# Minibinder design review: DUF4279 domain-containing protein

The target is a DUF4279 domain-containing protein from Photobacterium leiognathi.

Target sequence: METTYITVDLELHADQPFYTLLSFLNQKYQGTEIYPPDQYHSQWMANISFTDHSSANRCLKIHCKWLESMPEDVRKEWNNISHKVMNVGYNTSSTHQAFIEQIKPSVIKQLSNLALGFAFTLYPIELED

Starting binder: MKIILDDDDIPLKIETDFPSDNEEVDFTFILKTKSGRKWKIRVKQGLFEGIPYLRLTFNELKN

Backbone model:
Amino acid sequence: METTYITVDLELHADQPFYTLLSFLNQKYQGTEIYPPDQYHSQWMANISFTDHSSANRCLKIHCKWLESMPEDVRKEWNNISHKVMNVGYNTSSTHQAFIEQIKPSVIKQLSNLALGFAFTLYPIELED
Amino acid sequence: MKIILDDDDIPLKIETDFPSDNEEVDFTFILKTKSGRKWKIRVKQGLFEGIPYLRLTFNELKN
Repeated sequence: METTYITVDLELHADQPFYTLLSFLNQKYQGTEIYPPDQYHSQWMANISFTDHSSANRCLKIHCKWLESMPEDVRKEWNNISHKVMNVGYNTSSTHQAFIEQIKPSVIKQLSNLALGFAFTLYPIELED
Repeated sequence: MKIILDDDDIPLKIETDFPSDNEEVDFTFILKTKSGRKWKIRVKQGLFEGIPYLRLTFNELKN
């Protein structure tokens, strides 16, 4: 019945491929791939799911800190990405008001320094017996 | 829907009802604060692979 945190996803959409950034991302996030434009999407896309922490604030803080370490050549590709969003996912009840967990100002500052937006995505679920 | 800001005009907390229908919604607006801070806010709802969702995206806009 209560809203529960699932994961944070880093979402990247760009008009050009970002292979230097991809190599950097694979140093920590093994298996990360980029996908070219197709009939449904006009941009290159990547998505990285962060499942290693039990809270959104801690997850965002740790992964933003690592992203802040990207070298200058990686940062150039990062800066050219038009959609950079940390999406926080929650399960909630379809019959109750959704309640989004508070993101700390220090984490918001890290996101801003990386030119990252942030999002909350709420999915209704039924509780298991 | 309530968007609660902290003393620095940063979104602190969001309270919203979860929509009871599957109607697609996708709109964006600019929240301008008294301190001059601006937030681009996108509200989406619909189905993803048959699963209903509600998503709110925040991007700070710099002058």

All structures and binding outcomes here are computed rather than measured.

## 1. E15Y, P52I, R55K and F58K

In the starting binder, Glu15 grazes target Gln97, Ala98 and Phe99, and Pro52 rests on target Pro124. Binder Arg55 forms a salt bridge with target Glu11, while Phe58 lies against target Phe118 and Phe120.

Given these four mutations, the binder is predicted to bind worse. No reliable pose emerges. Placing lysine beside two aromatic rings is a plausible cost, but no mutation is isolated.

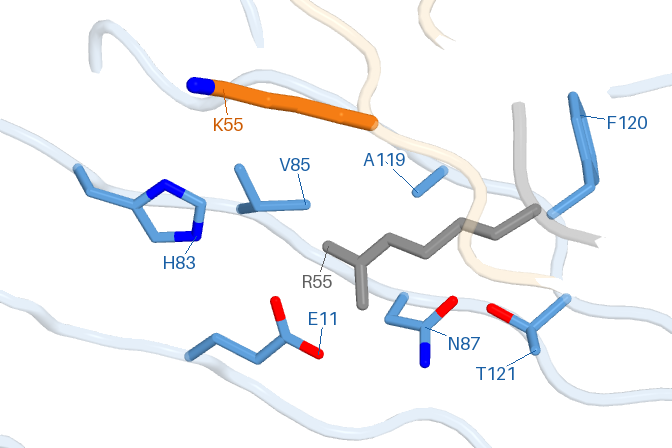
R55K overlaid on the incumbent's pose, with the old side chain gray, the new one orange and target residues, including Glu11, Asn87 and Thr121, blue. Each close-up shows one of several predicted models, with close polar atoms joined by dashes; the text follows the consensus of the predictions, so the two can differ.

## 2. Y53K and L56R

On binder strand 5, Tyr53 contacts target Thr121 and Tyr123, and Leu56 pairs its backbone with target Phe120.

The affinity prediction for this pair is a steep decline from the incumbent. The complex is too uncertain to interpret, though two added charges may suit this largely uncharged stretch of the target poorly.

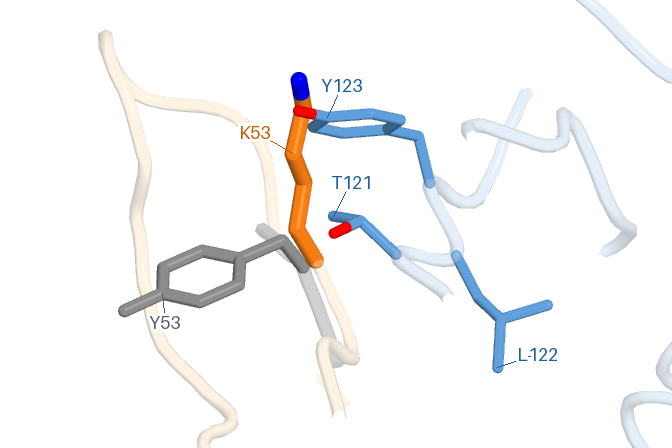
Y53K overlaid on the incumbent's pose near target Thr121, Leu122 and Tyr123.

## 3. R55D

Besides its salt bridge to target Glu11, binder Arg55 lies across target Asn87, Ala119 and Thr121.

Our model suggests that R55D hinders recognition of the target. It yields no dependable pose. Aspartate probably offers too little reach for those contacts, as well as a charge that repels the glutamate.

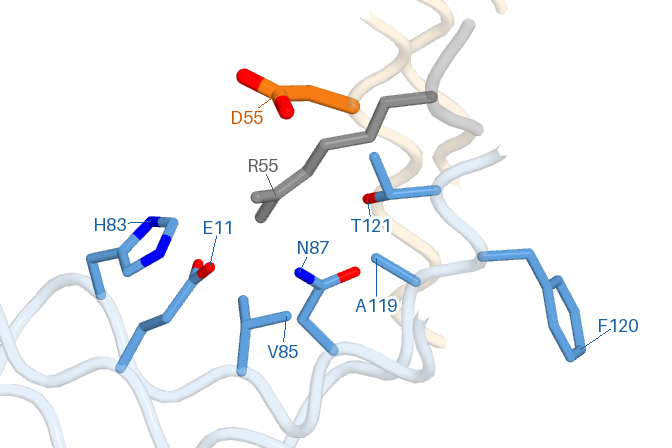
R55D overlaid on the incumbent's pose near target Glu11, Asn87, Ala119 and Thr121.

## 4. F58I

Binder Phe58, on strand 5, shares a backbone hydrogen bond with target Phe118 and nestles against both that residue and target Phe120.

With F58I, the predicted hold on the target is looser, and the binder's placement is uncertain. Isoleucine is still hydrophobic, so the size and flat shape of the ring seem to matter.

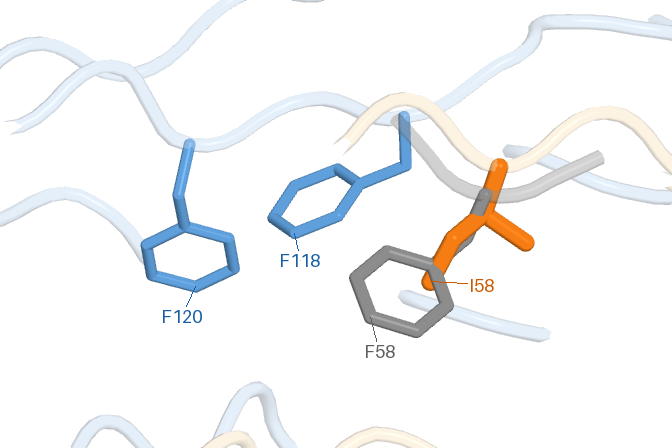
F58I beside target Phe118 and Phe120.

## 5. W39I

Binder Trp39 reaches from strand 4 to target Phe118.

In the prediction, W39I appears to impair binding. The new contacts are unresolved, but a much smaller side chain may leave the target's aromatic patch poorly covered.

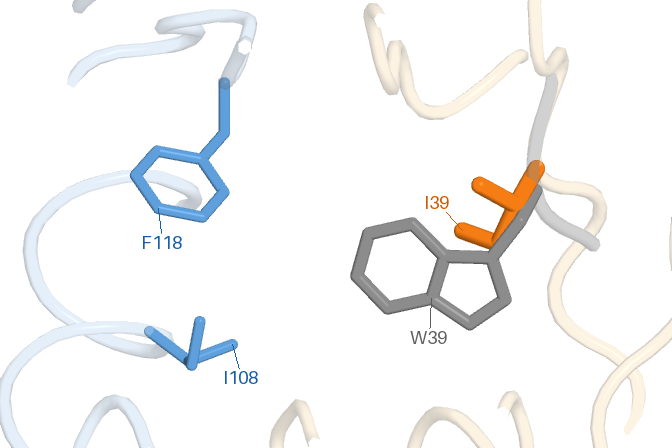
W39I beside target Ile108 and Phe118.

## 6. T16I

Binder Thr16, on strand 2, only brushes target Gln97, Ala98 and Leu122.

The short version for T16I: predicted binding is about the same. Ile16 pairs its backbone with target Phe99 and contacts both Phe99 and Leu122. These additions bring no clear benefit, and the starting design remains the incumbent.

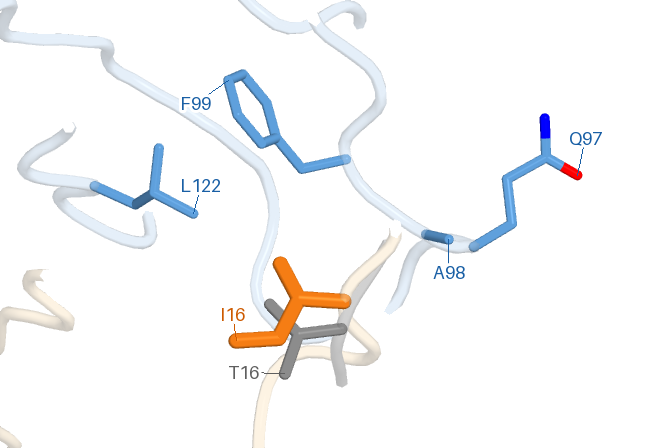
T16I among target Gln97, Ala98, Phe99 and Leu122.

## 7. T57Y and F58K

Binder Thr57 sits against target Val85 and Ala119, while its neighbor Phe58 meets target Phe118 and Phe120.

If the binder carries both mutations, it is expected to bind worse. No trustworthy pose results. Tyrosine may crowd the threonine's site, lysine may suit the aromatic patch poorly, or both.

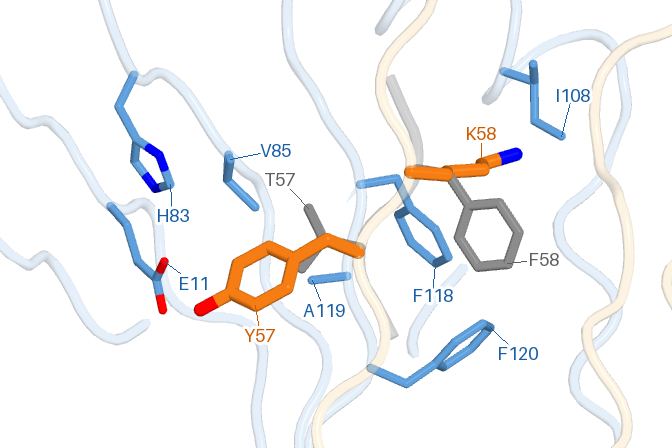
T57Y and F58K near target Val85, Phe118, Ala119 and Phe120.

## 8. F58W

This design enlarges binder Phe58, the ring that meets target Phe118 and Phe120.

Predicted affinity for F58W declines from the incumbent, with no settled pose. Since isoleucine also loses ground, the site seems to select for phenylalanine's shape beyond hydrophobicity or aromaticity alone.

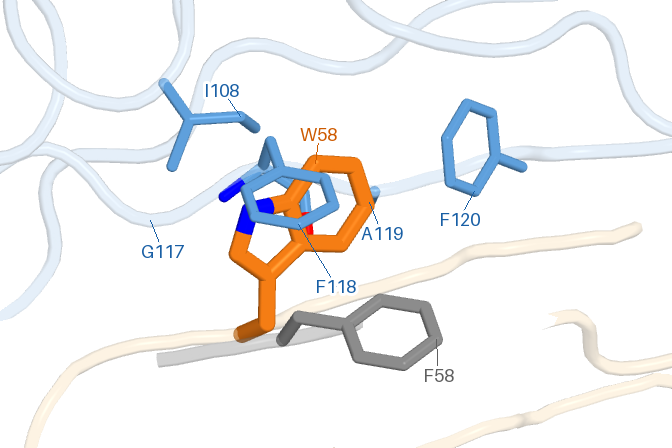
F58W overlaid on the incumbent's pose near target Ile108, Phe118 and Phe120.

## 9. I51A

Binder Ile51, on strand 5, makes glancing contact with target Tyr123.

Our model suggests that I51A leaves recognition essentially unchanged. Ala51 has no persistent target contact, and binder Tyr53 loses its contact with target Thr121. Neither interaction seems important, and the incumbent stays.

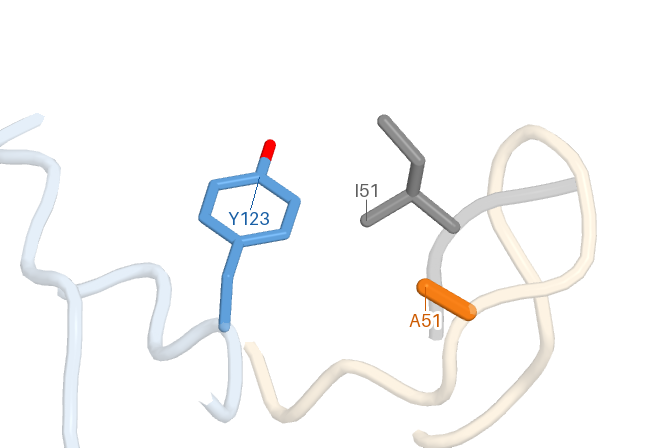
I51A beside target Tyr123.

## 10. D7S, T16L, D17S and L56F

In the binder, Asp7 has no stable target contact, Thr16 skims target Gln97, Ala98 and Leu122, and Asp17 skims Gln97. Binder Leu56 pairs with the backbone of target Phe120.

With these four mutations, the modelled hold is neither clearly tighter nor looser, so none is kept. Phe56 retains the backbone bond, which needs no particular side chain. Binder Ser7 brushes target Ile108, while Leu16 and Ser17 make no lasting contact. Binder Lys62 gains a hydrogen bond to the backbone of target Ser112, and Phe18 leaves target Ser94. Small gains and losses may cancel.

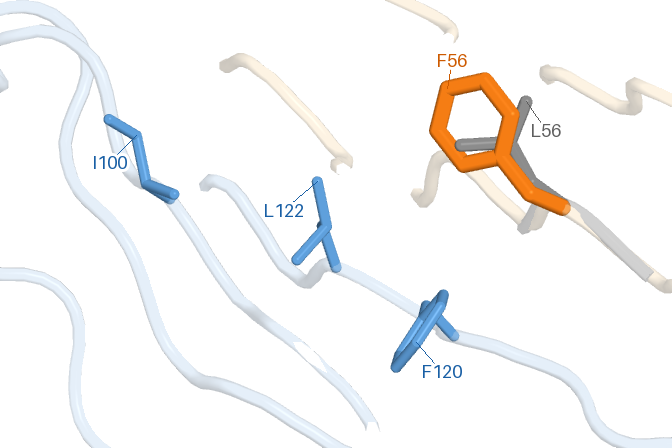
L56F near target Ile100, Phe120 and Leu122.

## 11. L12S and W39I

Binder Leu12, on strand 2, leans on target Gln102, and Trp39 on target Phe118.

Together, L12S and W39I appear to impair computed binding, leaving the pose undetermined. Both remove nonpolar bulk, but W39I is unfavorable alone, so the serine's contribution is unknown.

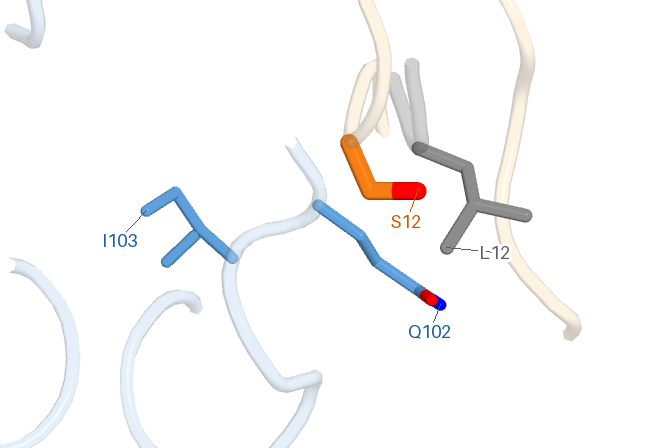
L12S beside target Gln102 and Ile103.

## 12. R55F

An aromatic ring replaces binder Arg55, the partner of target Glu11, Asn87, Ala119 and Thr121.

In short, R55F is predicted to bind worse. No convincing pose is available, but phenylalanine cannot form a salt bridge. Taken with R55D, this suggests a need for a long, positive side chain.

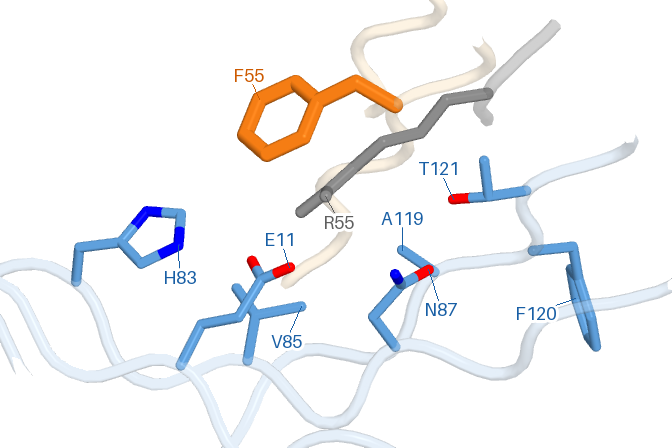
R55F overlaid on the incumbent's pose near target Glu11, Asn87, Ala119 and Thr121.

## 13. L54A

Binder Leu54, on strand 5, meets target Leu122 through both packing and a backbone hydrogen bond.

Given L54A, the binder is predicted to bind better, and this design becomes the incumbent. Ala54 keeps the backbone bond and sheds the packing, while binder Lys62 gains a hydrogen bond to the backbone of target Ser112. That bond also appears in design 10 without benefit, so the contacts do not readily explain the gain. A smaller side chain may let the paired strands settle more comfortably.

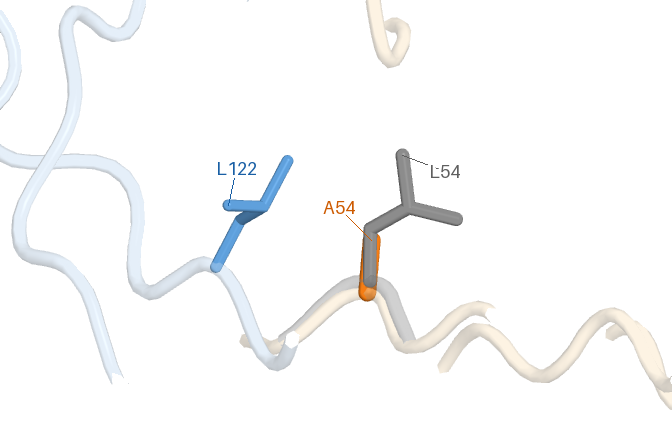
L54A beside target Leu122.

## 14. E15T and R55F

In the new incumbent, binder Glu15 rests against target Ile100, and Arg55 still bridges to target Glu11.

The affinity forecast for E15T with R55F is a large decline, and the binder cannot be placed reliably. Losing the salt bridge probably contributes. Because the background now includes L54A, the steeper drop than in design 12 cannot be assigned to E15T.

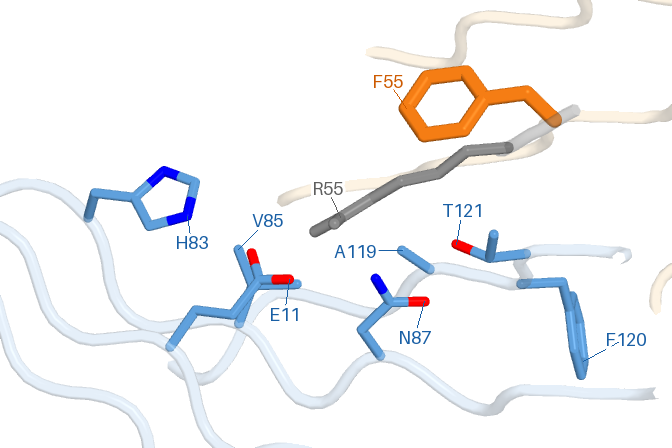
R55F near target Glu11, Val85, Asn87 and Thr121.

## 15. I10N and P11G

In the loop before binder strand 2, Ile10 contacts target Ile108 and Pro11 contacts target Phe118.

Our model suggests that I10N with P11G enhances recognition, and both join L54A in the incumbent. The Asn10 backbone hydrogen-bonds to target Gln102, while Gly11 lightly skirts target Gln102 through Pro105. Binder Leu12 now reaches target Ile108 and Phe118, and Trp39 also reaches Ile108, although binder Arg55 loses contact with target Asn87.

Exchanging rigid proline for glycine may let the loop rearrange so that other side chains cover the hydrophobic patch. The two mutations are not tested separately.

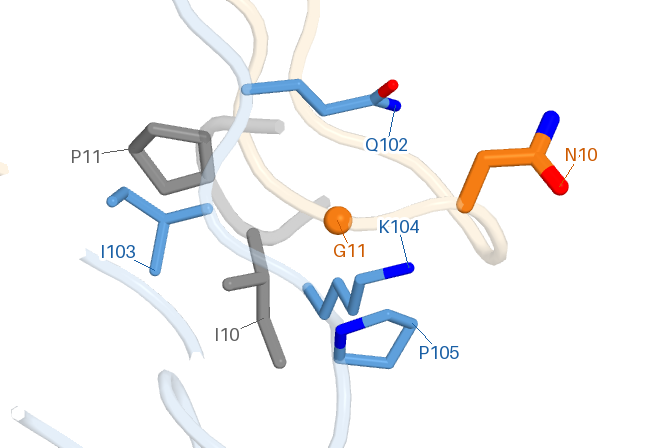
I10N and P11G near target Gln102 through Pro105, with the old binder overlaid on the new pose.

## 16. D9G and N10S

In the same binder loop, Asp9 grazes target Pro105, and the Asn10 backbone bonds to target Gln102.

With D9G and N10S, the predicted hold is far looser, and no clear pose remains. Serine could in principle make the same backbone bond, so the cost may lie in loop shape, perhaps through excess flexibility from another glycine.

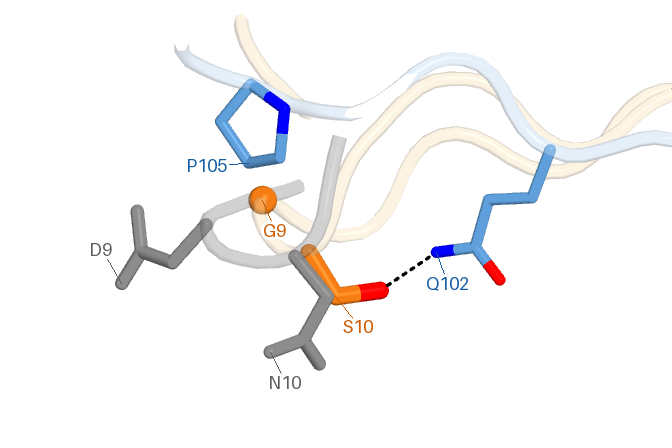
D9G and N10S near target Gln102 and Pro105.

## 17. L5I, F18L, D21T and Y53F

Binder Leu5 and Asp21 have no consistent target contact. Binder Phe18, in a loop, touches target Leu122, and Tyr53 lies against target Tyr123.

These four mutations appear to improve predicted binding, and all pass into the incumbent. Leu18 now meets target Thr92, and Phe53 keeps target Tyr123, suggesting that this contact needs no hydroxyl on the binder's ring. Ile5 and Thr21 remain unengaged, while binder Arg55 regains target Asn87. No single mutation can take the credit.

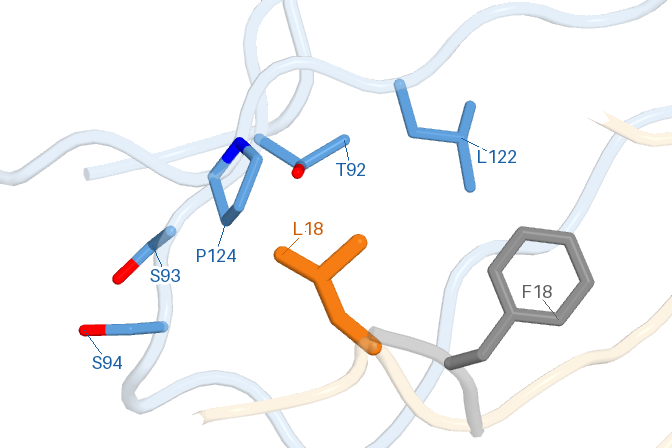
F18L near target Thr92, Leu122 and Pro124.

## 18. G11A

Binder Gly11 passes lightly along target Gln102, Ile103, Lys104 and Pro105.

The short version for G11A: far worse predicted binding. Ala11 gains contact with target Pro105, but binder Asn10 loses its bond to target Gln102. Binder Ile14 and Arg37 also lose their packing against target Glu101 and Ile108, respectively. The loop probably needs a backbone conformation or close approach that glycine permits and even a methyl group disrupts.

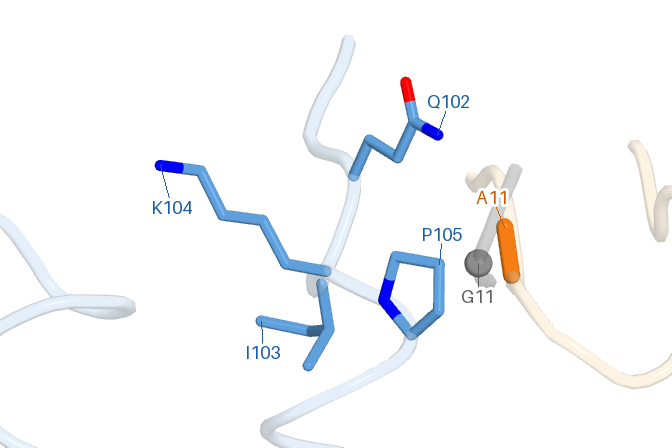
G11A beside target Gln102 through Pro105.

## 19. D17M, P52A, L56V and F58L

Binder Asp17 has no regular target partner. Along binder strand 5, Pro52 meets target Pro124, Leu56 pairs with target Phe120, and Phe58 lies against target Phe118 and Phe120.

With all four mutations, the binder is expected to bind far worse. Met17 picks up target Gln97 and Ala98, Ala52 keeps target Pro124, and binder Lys13 gains target Ile100. Val56 and Leu58 preserve their backbone bonds, but Leu58 no longer packs against either target phenylalanine. Binder Leu12, Ile14 and Arg37 lose packing with target Phe118, Glu101 and Ile108, respectively. Losing the Phe58 ring is a likely contributor, consistent with designs 4 and 8, though it is not isolated here.

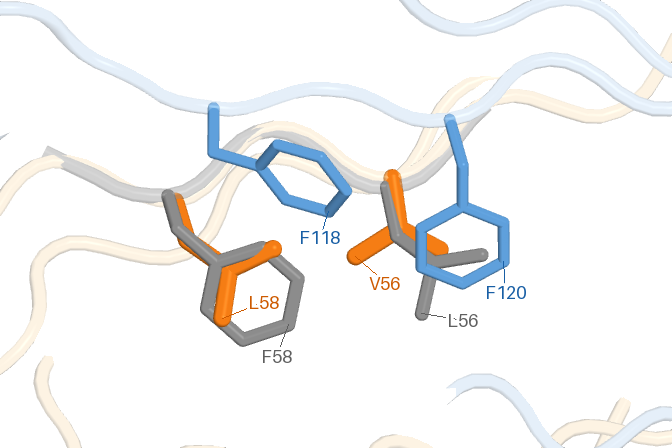
F58L and L56V beside target Phe118 and Phe120.

## What this target wants from a binder

Design 17 is the best overall and is predicted to bind far better than the start. It carries L5I, I10N, P11G, F18L, D21T, Y53F and L54A.

Final binder: MKIIIDDDDNGLKIETDLPSTNEEVDFTFILKTKSGRKWKIRVKQGLFEGIPFARLTFNELKN

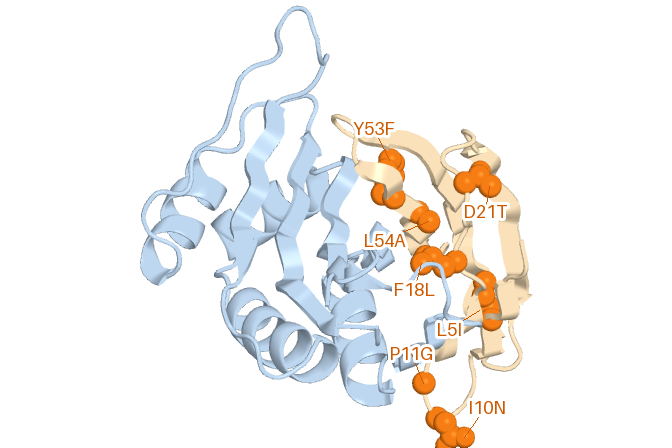
The final complex, with the target pale blue, the binder pale orange and side chains that differ from the start shown as orange spheres.

The predictions favor backbone pairing along two target strands. In the confidently modelled final interface, binder Leu12, Ile14 and Thr16 pair with target Ile103, Glu101 and Phe99. Binder Ala54, Leu56 and Phe58 pair with target Leu122, Phe120 and Phe118. Farther along, binder Glu60 and Lys62 hydrogen-bond to target Ser112.

Over the target's hydrophobic patch of Ile108, Phe118 and Phe120, the favored binder has phenylalanine at 58 and tryptophan at 39, supported by Leu12 and Ile14. It also has arginine at 55 for target Glu11, an aromatic ring at 53 for target Tyr123, alanine rather than leucine at 54, and a loop containing Asn10 and Gly11.

The predictions argue against resizing binder Phe58, shrinking Trp39, removing the positive charge of Arg55 or adding a side chain to Gly11. Positive charges at 53 and 56, bulk at 57 and further loosening of the loop are also suspect, though that evidence comes only from combined mutations.